User: The target is a blue (type 1) copper domain-containing protein from Alphaproteobacteria.

Target sequence: MVGEVKVDGGKRLKNLVVYLEPADAKTAAAVKHQRVTQKGRRFNPRISVIVAGGNVTYVNDEDQEIDHNVYSLSKTRKFDIGLASKGSKHTVEFTKPGVVKYYCSVHKNMDGIVVVVPSPYFAVLDKPGEFKLDGVPAGAWRLSAAITHRRYKAKPVALSITGEQPASVELRISRKRRKR

Starting binder sequence: QEVKIKKIEVSKDGDYYWLYVETSEGVRHAKVDKDEFDFDEIYENFEEAFDKEFTKKIAKLIIKAIKKLER

Predicted complex (target, then binder):
């Protein structure tokens, strides 16, 4: 299928993940392993995508004896691996779809993101725009996006995949209403 | 038993304000878009770490620190 992401108000959003969710079927958890290194006081890669039920192994890959940490306060997955010395490895499981922002508690300005998607049918966009999802089975789906900016959300779009019709679908992203 | 604020720092880096909050229970980090943030966004970054009233206090102090940084 093909589509286009548009953002109300012209906000420069980065690193979105468009994805499909089965409308009425439980997603079978595909175990997917991702590796994130801590080197040069950065998380590498800064953004990872996994299917719900997968995991990330964090590795302190520094060349020198520099300690790190990985913690998250995200509702999707809260965790804290504690102090991580050079060469240590820690694996974190992610079962709930959503955006998980994490930080090193030792170093300022050191952040990373895991985007947990409910199916393997996703695309990473550097910025809002056109996208394509290949190999999608016929059936009822819901198109949405994971957005790293907390104040923005996608309006999910119900659609049917038949294999015959490459209908272009528009996915709208808008700023959340004020709640306080 | 009471959580206390030890330090609040705000810095600019790229398109973001980086937020650093040190408390008696540890350090918490966040970042917000420099040109498009509000009280709700700041509050939401810390609401899972602290109770409602403490989180409001932190968010107000962070906004004050941002204003001071921009003066």
């Amino acid at each position: 299928m093909v589509g286009e992401v548009k953002v109300d108000g012209g906000k420069r959003l980065k690193n979105l993940v468009v994805y499909l969710e089965p409308a009425d079927a439980k997603t079978a958890a595909a175990v997917k392993h991702q590796r994130v290194t801590q080197k040069g006081r950065r998380f590498n890669p800064r953004i990872s995508v996994i299917v719900a039920g997968g995991n990330v192994t964090y590795v302190n890959d520094e060349d020198q004896e520099i300690d790190h940490n990985v913690y998250s306060l995200s509702k999707t997955r809260k965790f804290d691996i504690g102090l991580a010395s050079k060469g240590s490895k820690h694996t974190v499981e992610f079962t709930k779809p959503g955006v998980v922002k994490y930080y090193c508690s030792v170093h300022k300005n050191m952040d990373g993101i895991v985007v947990v998607v409910p199916s393997p049918y996703f695309a990473v966009l550097d910025k809002p725009g056109e996208f394509k999802l290949d190999g999608v089975p016929a059936g009822a789906w819901r198109l949405s996006a994971a957005i790293t900016h907390r104040r923005y959300k996608a309006k999910p779009v119900a659609l049917s995949i038949t294999g015959e019709q490459p209908a272009s679908v528009e996915l709208r992203i808008s700023r959340k209403r004020r709640k306080r | 038993q009471e959580v206390k604020i030890k330090k609040i720092e705000v810095s600019k880096d790229g398109d973001y304000y980086w937020l650093y909050v040190e408390t008696s229970e540890g350090v918490r980090h966040a970042k917000v878009d420099k040109d498009e943030f509000d009280f709700d966004e700041i509050y939401e970054n810390f609401e899972e770490a602290f109770d409602k009233e403490f989180t409001k206090k932190i968010a107000k102090l962070i906004i004050k620190a941002i204003k001071k940084l921009e003066r």

All structures and binding effects discussed here are predicted by computation rather than measured in a laboratory.

The first trial is N45E, in the binder's helix. What happens?

Expert: Predicted affinity increases. N45 hydrogen-bonds to the target's R150 and rests against it. Glutamate keeps that packing and forms salt bridges with both R150 and K101. A longer, negatively charged side chain probably suits this positive patch, even though the binder's E47 and E48 lose salt bridges nearby. N45E enters the parent sequence.

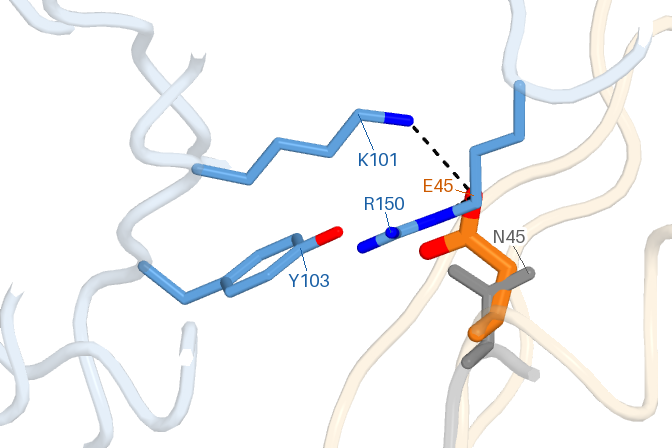
N45E with target residues K101, Y103 and R150, showing the old side chain in gray, the new one in orange and the target's residues in blue. Dashes in these pictures mark polar contacts in a single prediction; the text counts only contacts that most of the models share.

User: What about K31R/D35R, in the binder's third strand and the loop after it?

Expert: The modelled interaction gets weaker, so the parent sequence stays. Like lysine, R31 forms a salt bridge with the target's D111 while sitting near the positive R46. Position 35 goes from grazing the target's K11 to grazing R12. Replacing an acid with a base near these positive residues may be unfavorable, but the direct contacts change little and neither substitution can be singled out.

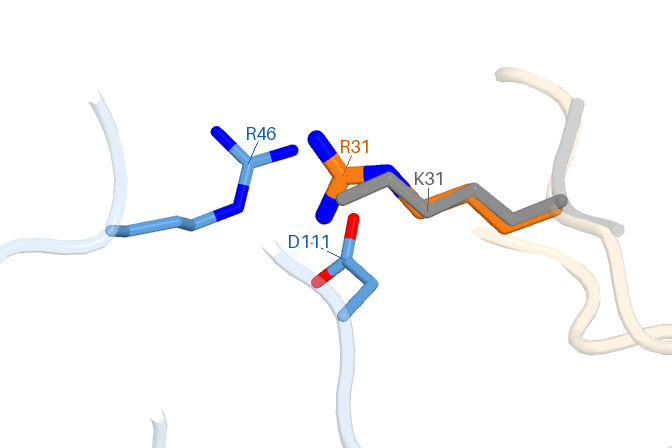
K31R with target residues R46 and D111.

User: How does D15N/D40K fare, with one substitution in a loop and one in the helix?

Expert: This variant is expected to be a weaker binder and is not kept. D15 has a salt bridge with the target's K14, while D40 has one with R151 and a hydrogen bond to the backbone of K179. Neither replacement holds a steady contact. Lysine plausibly fits poorly among these basic residues, though the trial cannot divide the loss between the two positions.

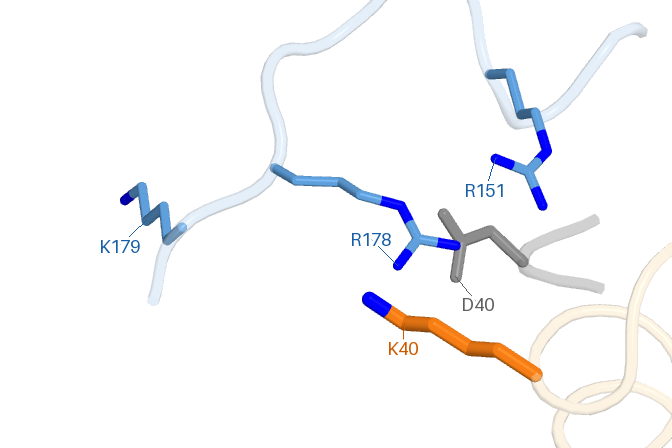
D40K with target residues R151, R178 and K179.

User: What does E48R do in the helix?

Expert: Predicted affinity stays about the same, and the parent sequence keeps E48. Glutamate lies against the target's K75 and hydrogen-bonds to its backbone. Arginine also lies against K75, with hydrogen bonds involving L73 and K78. Since reversing the charge is tolerated, packing and backbone contacts may matter more here than charge does.

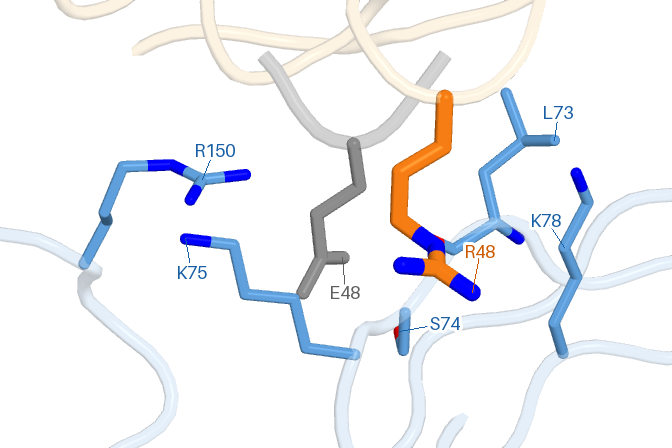
E48R with target residues L73, S74, K75, K78 and R150.

User: And Y20H, in the binder's second strand?

Expert: The modelled interaction gets stronger, and Y20H joins the parent sequence. Tyrosine packs against the target's K108, whereas histidine has no lasting target contact, so its own contacts don't explain the gain. Nearby, the binder's S11 gains a hydrogen bond to K108 and W18 settles against the target's Y103, while E9 loses its salt bridge to K108. The smaller ring may let its neighbors fit better.

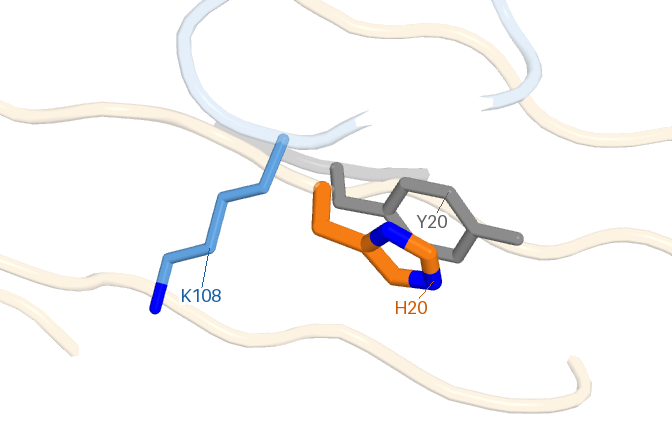
Y20H with target residue K108.

User: What is the effect of E48D?

Expert: Predicted affinity decreases sharply, so E48 remains. In the current parent sequence, glutamate packs against the target's L73, K75 and K78. Aspartate forms a salt bridge and a hydrogen bond with K75 but no longer reaches the other two. Together with the tolerated arginine, this suggests that the position needs a long side chain to span the target's loop.

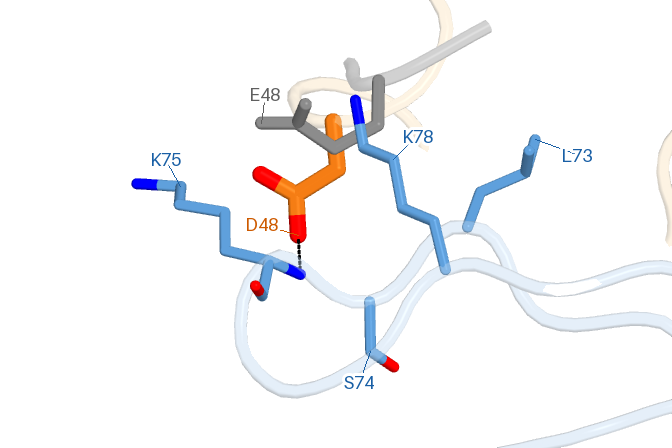
E48D with target residues L73, S74, K75 and K78.

User: What happens with E44A, one helical turn earlier?

Expert: The result is expected to be a weaker binder, and the substitution is dropped. E44 forms a salt bridge with the target's R151, while alanine only brushes R150. A methyl group has neither the charge nor the reach to engage these arginines, which probably accounts for the loss.

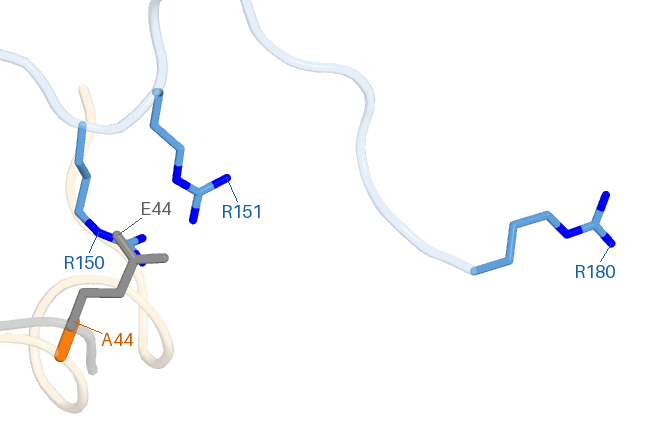
E44A with target residues R150, R151 and R180.

User: How about D15E/E36K, both in binder loops?

Expert: The modelled interaction gets much weaker, leaving the parent sequence unchanged. E15 preserves the salt bridge to the target's K14. E36, however, has salt bridges with K11 and R175 and hydrogen bonds with H149 and Y152. Lysine loses all of these and puts a positive charge near R175. That makes E36K the likelier cause, although it is not tested alone.

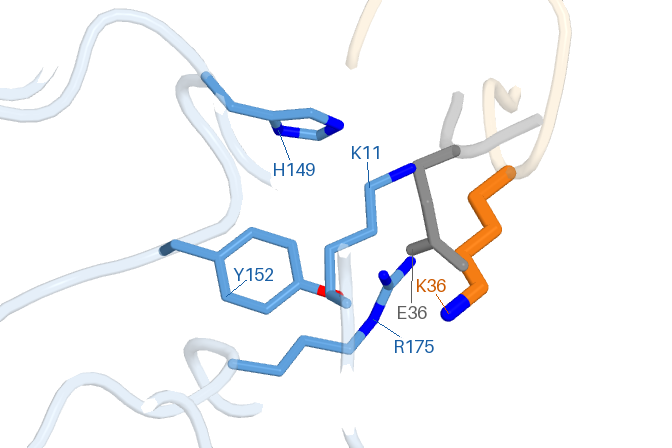
E36K with target residues K11, H149, Y152 and R175.

User: What does E45N/E47V do in the helix?

Expert: Predicted affinity decreases, and both glutamates stay. E45 pairs with the target's K101 and R150 and hydrogen-bonds to Y103, whereas asparagine makes only glancing contact with L73 and Y103. E47 pairs with K75 and R180, and valine finds no steady partner. The result agrees with the first trial's preference for E45, but the separate cost of E47V is unknown.

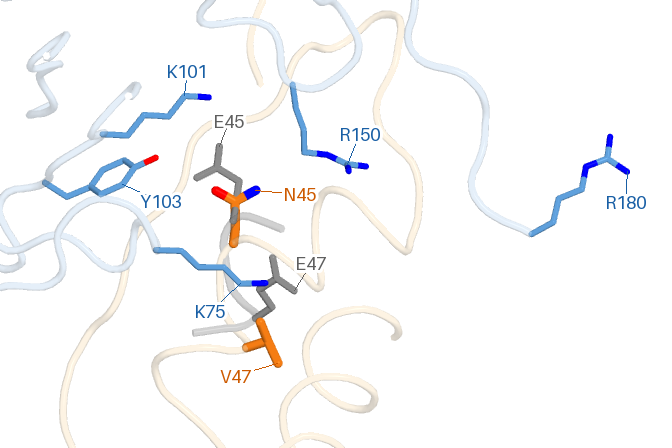
E45N/E47V with target residues K75, K101, Y103, R150 and R180.

User: And D15N on its own?

Expert: Predicted affinity is essentially unchanged, so the parent sequence retains D15. The salt bridge to the target's K14 gives way to a faint contact, apparently at little cost. This suggests that D40K drives the loss in D15N/D40K, although that trial uses an earlier parent sequence.

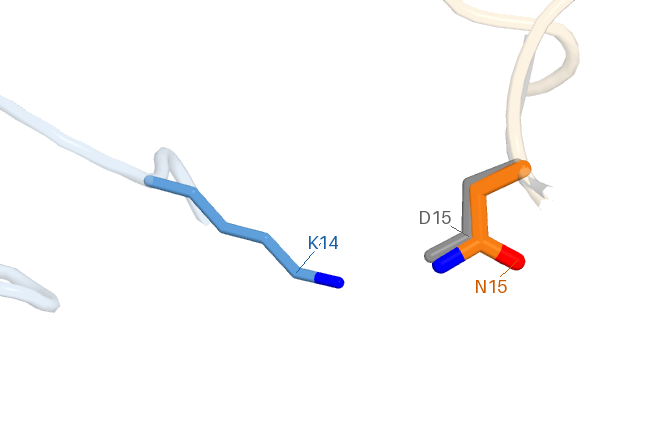
D15N with target residue K14.

User: What about W18Q, in the second strand?

Expert: This is expected to be a far weaker binder, and W18 stays. Tryptophan packs against the target's Y103 and the stretch from K108 to D111, while glutamine merely skims N109. The broad indole ring probably supplies a packing surface that a smaller, flexible polar side chain cannot replace.

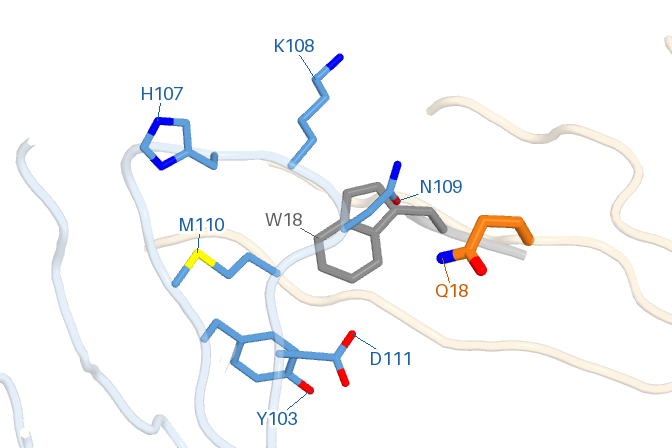
W18Q with target residues Y103, H107, K108, N109, M110 and D111.

User: How does K31W turn out, in the third strand?

Expert: Predicted affinity decreases steeply, and the substitution is discarded. K31 forms a salt bridge with the target's D111, and a backbone hydrogen bond links it to Y103. With tryptophan, the complex cannot be modelled reliably, so there are no new contacts to interpret. Lost charge pairing and excess bulk are both possible causes.

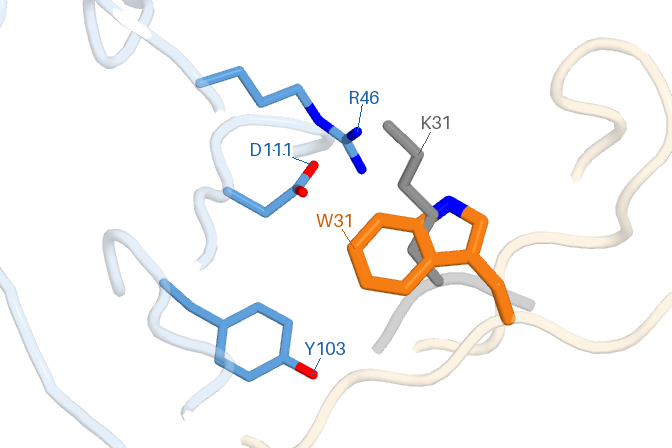
K31W with target residues R46, Y103 and D111.

User: What comes of R28H/E41L, in the third strand and the helix?

Expert: Predicted affinity increases, and both substitutions enter the parent sequence. R28 packs against the target's Y71, and histidine adds L73. E41 packs against R151 without a salt bridge, and leucine adds R150. Arginine has a hydrocarbon stem, so a nonpolar side chain can suit even this charged patch. Broader packing may explain the gain, but neither substitution can be credited alone.

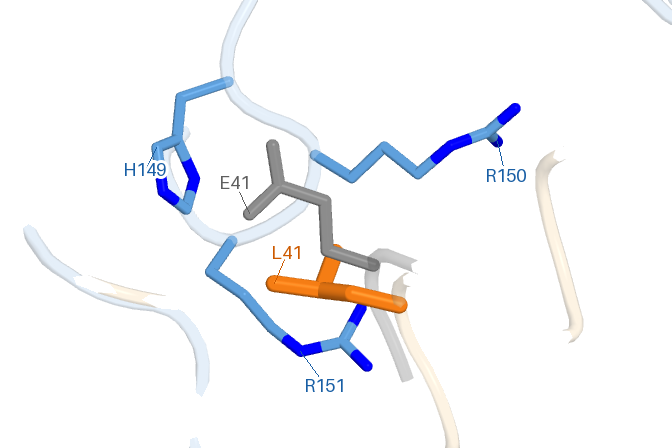
E41L with target residues H149, R150 and R151.

User: What does H29Q do, also in the third strand?

Expert: The modelled interaction gets much weaker, so H29 remains. Histidine packs against the target's Y103 and S105, with backbone hydrogen bonds involving Y71 and C104. Glutamine keeps those bonds and adds another to Y71, but loses S105. The binder's H28 also leaves Y71, and K31 loses its bond to Y103. These changes seem modest for so large a drop, but the rigid ring may help seat the strand.

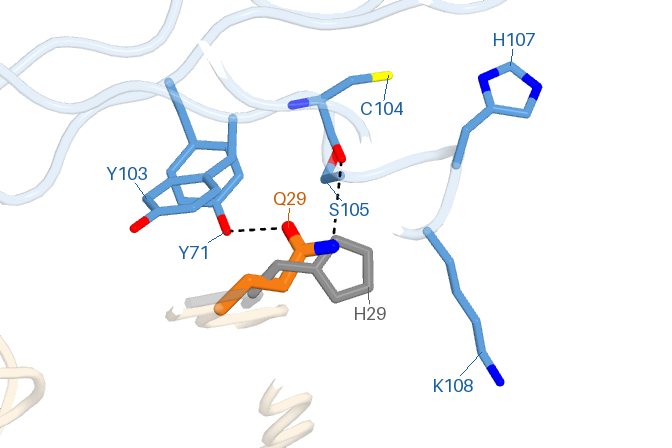
H29Q with target residues Y71, Y103, C104, S105, H107 and K108.

User: And H29Q/E36F, which also changes the following loop?

Expert: This variant is expected to be a much weaker binder and is not adopted. Q29 keeps its bonds to the target's Y71 and C104 but no longer packs against Y103 or S105. F36 rests against K11, H149 and Y152, without glutamate's salt bridges or hydrogen bonds. Because H29Q alone already causes a large predicted loss, the effect of E36F is unclear, beyond failing to rescue it.

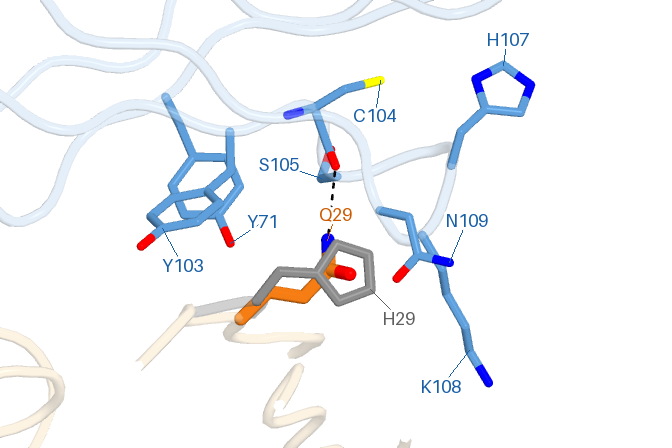
H29Q with target residues Y71, Y103, C104, S105, H107, K108 and N109.

User: Which design is best overall, and what does this target want from a binder?

Expert: The best design carries Y20H/R28H/E41L/N45E. It is expected to be a much stronger binder than the start, and its interface is modelled with confidence.

Final binder sequence: QEVKIKKIEVSKDGDYYWLHVETSEGVHHAKVDKDEFDFDLIYEEFEEAFDKEFTKKIAKLIIKAIKKLER

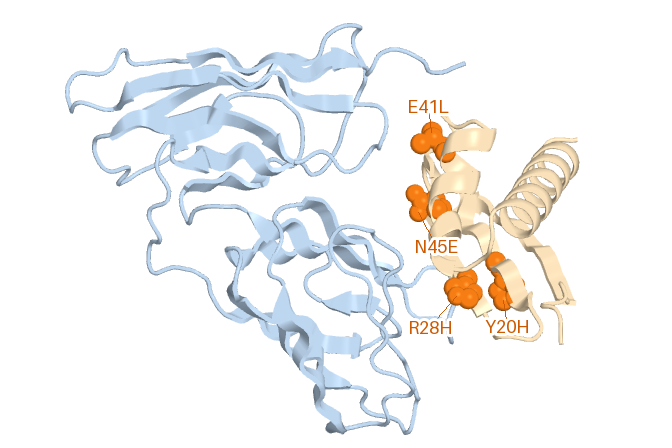
The whole final complex, with the target in pale blue, the binder in pale orange and side chains that differ from the start as orange spheres.

On the binder's strands, the predictions favor the rings of W18 and H29 against the target's surface around Y103, with K31 paired to the target's D111. Histidine is preferred to tyrosine at binder position 20, for uncertain reasons.

Toward the target's lysines and arginines, they favor acids on the binder: E45 for K101 and R150, E44 for R151 and, on less direct evidence, E36 for K11 and R175 and D40 near R151. Packing also appears to count. Binder position 48 seems to need length more than a particular charge, and H28 and L41 are favored as a pair. The charge on D15 appears dispensable.

The predictions argue against glutamine at binder positions 18 or 29, tryptophan at 31, short side chains at 44 or 48, and probably lysine at 36 or 40.